Client: My target is an MRH domain of the human cation-independent mannose-6-phosphate receptor: DNCEVKDPRHGNLYDLKPLGLNDTIVSAGEYTYYFRVCGKLSSDVCPTSDKSKVVSSCQEKREPQGFHKVAGLLTQKLTYENGLLKMNFTGGDTCHKVYQRSTAIFFYCDRGTQRPVFLKETSDCSYLFEWRTQYACPP

My starting nanobody is: QLQLVESGGGLVQAGGSMRLSCAASGTIEFDSMGWHRQAPGKQRELVAKIELDRIKYDDSVKGRFTISRDNTKNTVYLQMNSLKVEDTAVYYCAAGDKDDDRLSYWGQGTQVTVSS

Backbone model:
């Protein structure tokens, strides 16, 4: 189950399925990012050349001369390392000829659930987000 | 240097038809090709685009315009039927590089004038 992880030190079970009930949309600069925690995107926003791919993250550059690139597939793995909950979406479209696009979300405890925030694009085409949410709190 | 060359524009009566063509000089592969237009005093807006196997039309042209692409020639076409005076604009061909999508290519534009 790619949406749950157990903190082996304290035994806490983290379950992020409630965040995956809808597609998440985040605007940053000239781009709009669509992703679905723990599932494939429900909107048909990202064209693919390979119909076998199950898209979970998409980068859209807005018009004029916009485009859509797959920014991650349903290969998501939720990890808990050094106190940090992280989800990684891999296998996206080729970027700068040698990289594959990916999306990473860092989850932090917050009593409410906030909107995710875009942090940055790395030089190897990883799109980084921060998401403060009650579901990242120890039970 | 890579250039996109539009052709086919001109003057046409309302209700008429016109076909635009855009050919890329060179051998670069594009993930997307399409058409934008700019009427006087307005911002450039998308008309139609082919992005991989997906076609998108602006709502104002659906059912009247048809975009197509020759997969072997890096050439895109726009068949415009049932033209209206509101379609008068400079039409620009646009394309996106397969491997470096920060690179966008635009043609010089071709004038389409629809008279009443």
């Amino acid at each position: 189950d790619n949406c749950e992880v157990k903190d082996p030190r304290h035994g806490n079970l983290y379950d992020l399925k409630p965040l995956g009930l809808n597609d998440t949309i985040v605007s940053a600069g000239e781009y709009t990012y669509y992703f679905r925690v723990c599932g494939k995107l429900s909107s048909d926003v990202c064209p693919t050349s390979d119909k076998s791919k199950v898209v979970s993250s998409c980068q859209e550059k807005r018009e004029p001369q916009g485009f859509h690139k797959v920014a991650g597939l349903l290969t998501q793995k939720l990890t808990y390392e050094n106190g940090l909950l992280k989800m990684n979406f891999t296998g996206g479209d080729t970027c700068h000829k040698v990289y594959q696009r990916s999306t990473a979300i860092f989850f932090y405890c917050d009593r409410g659930t906030q909107r995710p925030v875009f942090l940055k694009e790395t030089s190897d085409c990883s799109y980084l987000f921060e998401w403060r949410t009650q579901y990242a709190c120890p039970p | 240097q890579l250039q996109l060359v539009e052709s086919g524009g001109g003057l046409v009566q309302a209700g008429g038809s016109m076909r635009l063509s855009c050919a890329a000089s060179g051998t670069i592969e594009f993930d997307s090709m399409g058409w934008h237009r700019q009427a006087p005093g307005k911002q450039r807006e998308l008309v139609a685009k082919i992005e991989l196997d997906r076609i998108k039309y602006d709502d104002s042209v659906k059912g009247r315009f048809t975009i197509s692409r020759d997969n072997t020639k890096n050439t895109v076409y726009l068949q415009m039927n049932s033209l209206k005076v509101e379609d008068t604009a400079v039409y620009y061909c646009a394309a996106g590089d397969k491997d470096d999508d920060r690179l966008s290519y635009w043609g010089q534009g071709t004038q389409v004038t629809v008279s009443s």

Numbering each chain sequentially, how does the design sit?

Consultant: The structures and binding effects here are plausible, but all are computed rather than measured. In the binder's CDR2, Lys49 pairs with target Glu63 and Asp53 with target Lys51, while Glu51, Leu52 and Arg54 gather around target Pro47. In CDR1, Asp31 pairs with target Lys69. CDR3 reaches target Phe67, Lys97 and Arg101, and the framework rests against the target's Glu63–Gln65 loop.

Client: Should D53G go into the binder's affinity-maturation round?

Consultant: No; it is predicted to undermine binding. Glycine removes the carboxylate that pairs with target Lys51, and no reliable pose emerges, suggesting that this salt bridge helps anchor CDR2.

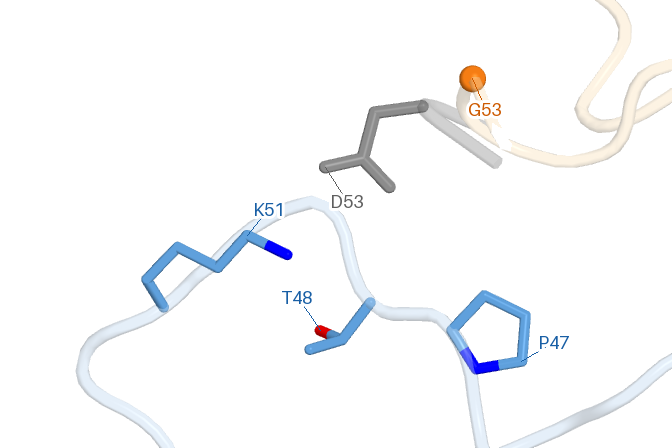
D53G beside target Pro47, Thr48 and Lys51, with the old side chain gray, the new residue orange and target residues blue. Each close-up shows one of several predicted models, with close polar atoms joined by dashes; some don't hold up in repeat predictions, and the text doesn't count them.

Client: Rate R102E as positive, negative or null for affinity.

Consultant: Null, by prediction. Binder Arg102 only grazes target His96, whereas glutamate forms a salt bridge with target Lys97, as binder Asp99 now does too. Binder Asp101 loses its contact with target Phe67, however, so gains and losses may cancel. The starting design remains the current lead.

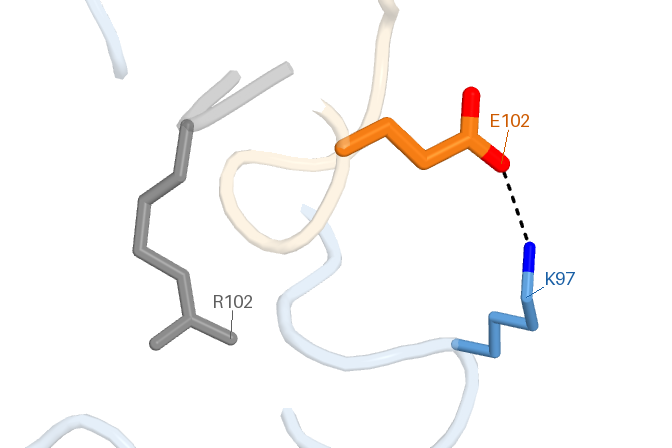
R102E near target Lys97, with the old binder overlaid on the new pose.

Client: Should I expect D53Q to boost binding?

Consultant: No, expect a decline. Glutamine is polar but neutral, so it cannot keep the salt bridge to target Lys51, and this candidate has no dependable placement. Together with the glycine result, that suggests aspartate's charge matters.

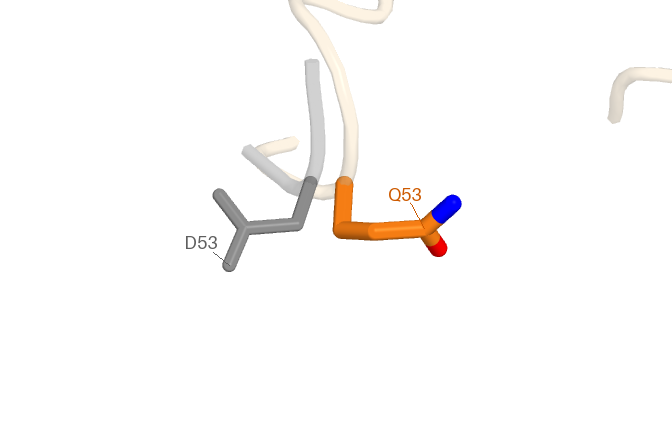
D53Q, with the old binder overlaid on the new pose and no target residue close enough to draw.

Client: Does E51I belong in the maturation round?

Consultant: No; modelled binding weakens. Binder Glu51 lies against target Pro47, Phe67 and His68, hydrogen-bonding to both the backbone and side chain of that histidine. Isoleucine's side chain cannot make those bonds, which may be why the pose becomes uncertain.

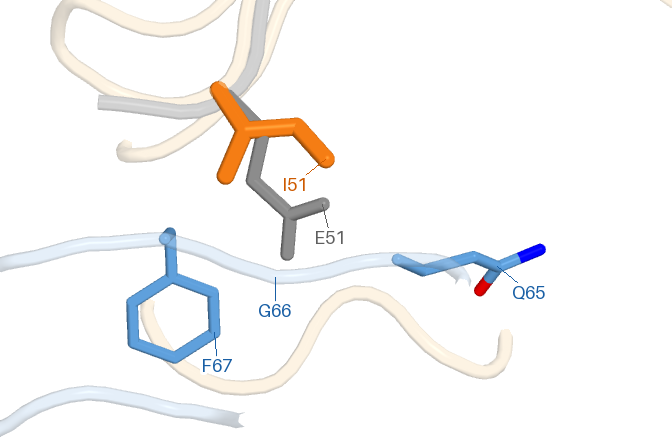
E51I near target Gln65, Gly66 and Phe67, with the old binder overlaid on the new pose.

Client: How would you rate D101E?

Consultant: Most likely null for predicted affinity, so it is left out. Binder Asp101 touches target Phe67 and pairs with target Arg101. Glutamate keeps the charge on a longer arm, but the pose is too uncertain to say whether those contacts survive.

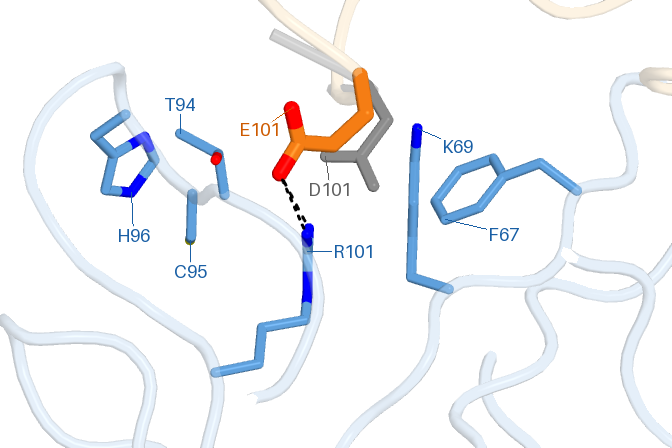
D101E among target Phe67, Lys69, His96 and Arg101.

Client: Can I expect a boost from R54F?

Consultant: No, a decline is predicted. Binder Arg54 rests against target Asp44 and Pro47 and donates a hydrogen bond to the Asp44 backbone. Phenylalanine gives up that bond, apparently without enough packing in return, and finds no convincing pose.

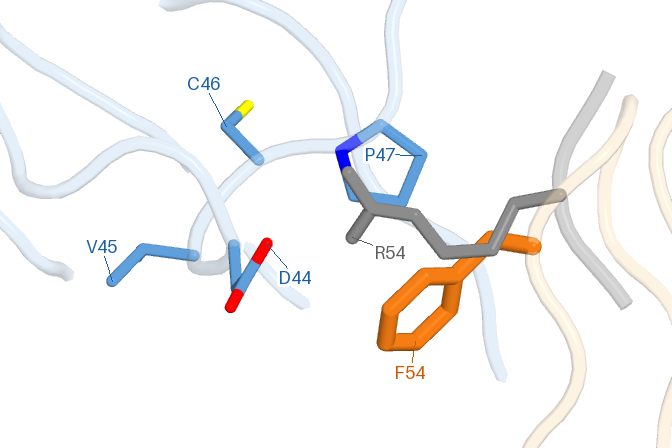
R54F beside target Asp44, Val45, Cys46 and Pro47.

Client: Should S104W go into the round?

Consultant: Yes; it is predicted to boost binding, and this candidate becomes the current lead. Binder Ser104 scarcely reaches target Gln65, while tryptophan's broad ring lies against it. Binder Asp99 also gains a backbone-to-backbone hydrogen bond with target Lys97, and binder Asp100 meets the same lysine. The added bulk may help seat CDR3.

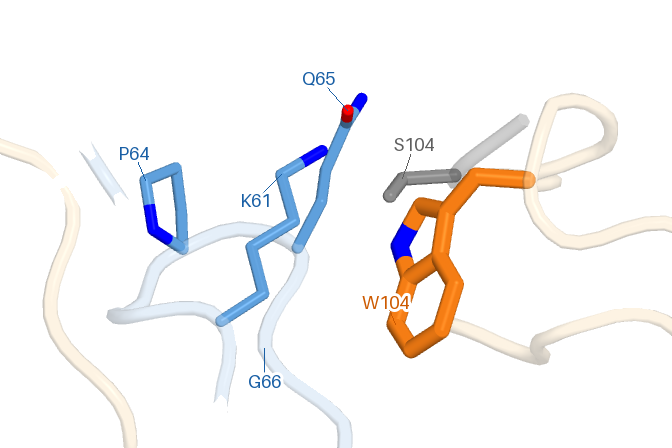
S104W beside target Lys61, Pro64, Gln65 and Gly66.

Client: Is R54W positive, negative or null?

Consultant: Positive for computed affinity, so it joins S104W in the current lead. Binder Arg54 by now also has a salt bridge to target Asp44. Tryptophan trades the polar bonds for packing along target Asp44, Val45, Cys46, Pro47 and His68. Since phenylalanine fares worse, albeit before S104W, the larger ring's reach probably matters more than aromaticity alone.

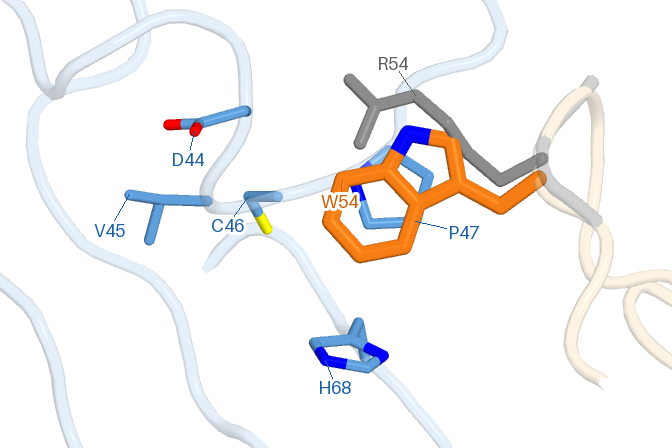
R54W beside target Asp44, Val45, Cys46, Pro47 and His68.

Client: Should I expect W54E to improve binding?

Consultant: No, expect a steep decline. The ring covering that patch is gone, and no trustworthy pose remains. Glutamate would also bring a negative charge near target Asp44, so repulsion may compound the loss.

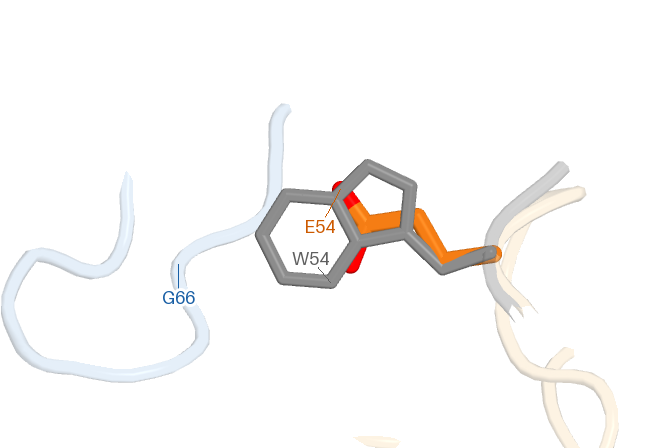
W54E near target Gly66, with the old binder overlaid on the new pose.

Client: Should K49R be taken into maturation?

Consultant: No; predicted binding falls sharply. Binder Lys49 pairs with target Glu63 and hydrogen-bonds to the backbone of target Gly66. Arginine keeps the charge, yet the binder cannot be placed reliably. Perhaps its wider, flat tip cannot fit where lysine serves both partners.

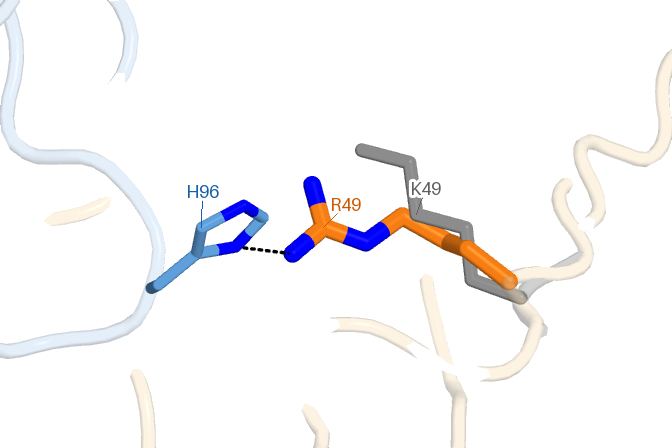
K49R near target His96, with the old binder overlaid on the new pose.

Client: Rate D53G, this time on the current lead.

Consultant: Strongly negative, the predictions say. The salt bridge to target Lys51 disappears, and glycine makes no lasting contact. Binder Lys56 gains a salt bridge with target Glu63, but binder Trp54 loses target His68, and binder Asp99 loses its backbone bond to target Lys97. The disturbance thus seems to spread beyond CDR2.

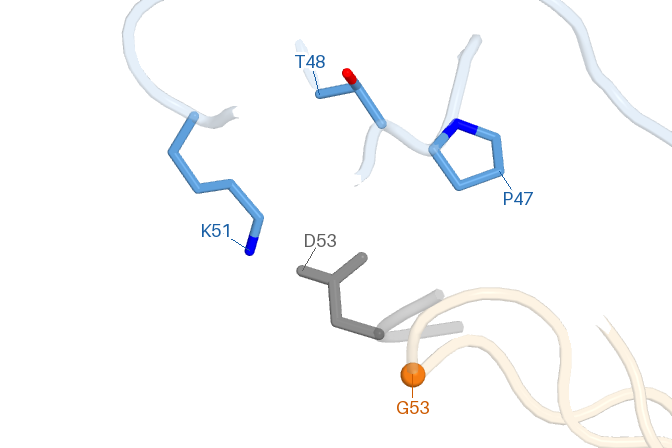
D53G beside target Pro47, Thr48 and Lys51.

Client: Would you expect G96L to boost binding?

Consultant: Yes, a large boost is predicted, making this candidate the current lead. Binder Gly96 has no stable contact, whereas leucine sits against target Phe67. Covering that aromatic ring with a hydrophobic side chain plausibly explains the gain. A salt bridge also appears between binder Lys56 and target Glu63.

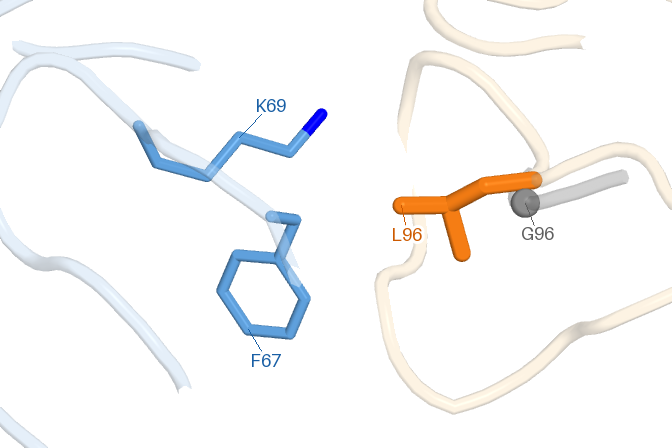
G96L beside target Phe67 and Lys69.

Client: Should K49A go into the round?

Consultant: No; it is expected to undermine binding badly. Alanine loses lysine's bonds to target Glu63 and Gly66 and touches target Gln65 instead. The pose shifts: binder Ser32 and Gly34 find hydrogen bonds to that loop, but binder Trp54 leaves target Asp44 and Val45. Taken with the arginine result, this suggests that both lysine's charge and its shape matter.

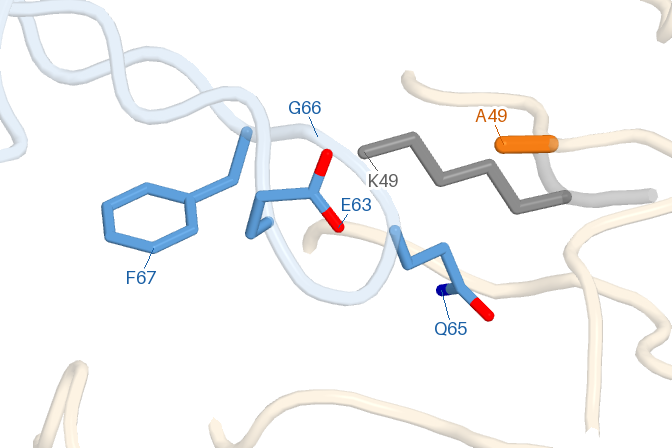
K49A beside target Glu63, Gln65, Gly66 and Phe67.

Client: How does L103Y rate for affinity?

Consultant: Null, as modelled, so the current lead stands. Binder Leu103 only brushes target Lys97, and tyrosine finds no consistent partner. Binder Trp104 gains a hydrogen bond to the backbone of target Gln65, possibly offset by contacts lost at binder Leu46 and Asp99.

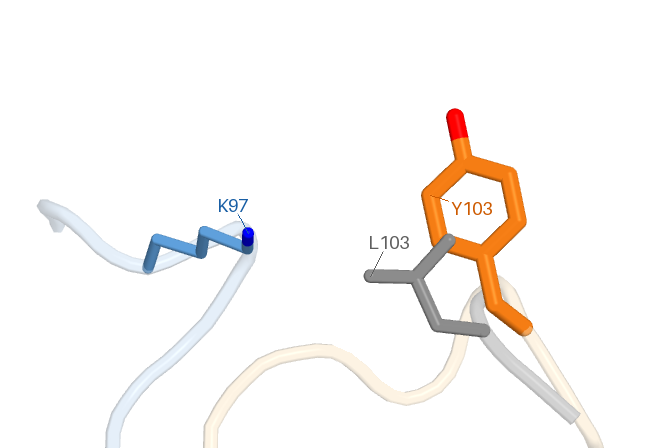
L103Y near target Lys97.

Client: Which design comes out best overall?

Consultant: The one carrying S104W, R54W and G96L, which has a confidently modelled interface and far better predicted binding than the start: QLQLVESGGGLVQAGGSMRLSCAASGTIEFDSMGWHRQAPGKQRELVAKIELDWIKYDDSVKGRFTISRDNTKNTVYLQMNSLKVEDTAVYYCAALDKDDDRLWYWGQGTQVTVSS

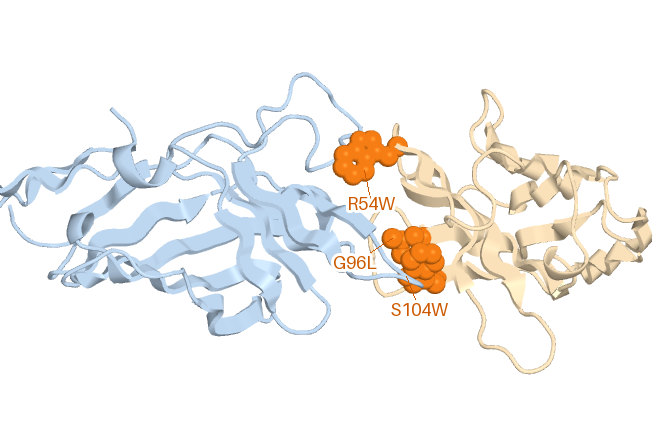
The final complex, with the target pale blue, the binder pale orange and side chains that differ from the start as orange spheres.

Client: What does this target want from a binder?

Consultant: The predictions favor broad packing around preserved polar anchors. The packing comes from binder Trp54 across target Asp44–Pro47 and His68, binder Leu96 on target Phe67, and binder Trp104 on target Gln65. The anchors are binder Lys49 for target Glu63 and Gly66, binder Glu51 for target His68, and binder Asp53 for target Lys51.

They disfavor neutralizing those acids, replacing binder Lys49 even with arginine, or putting phenylalanine or glutamate at binder position 54. The mutations tried at binder positions 101 to 103 make little predicted difference, even when they add a salt bridge.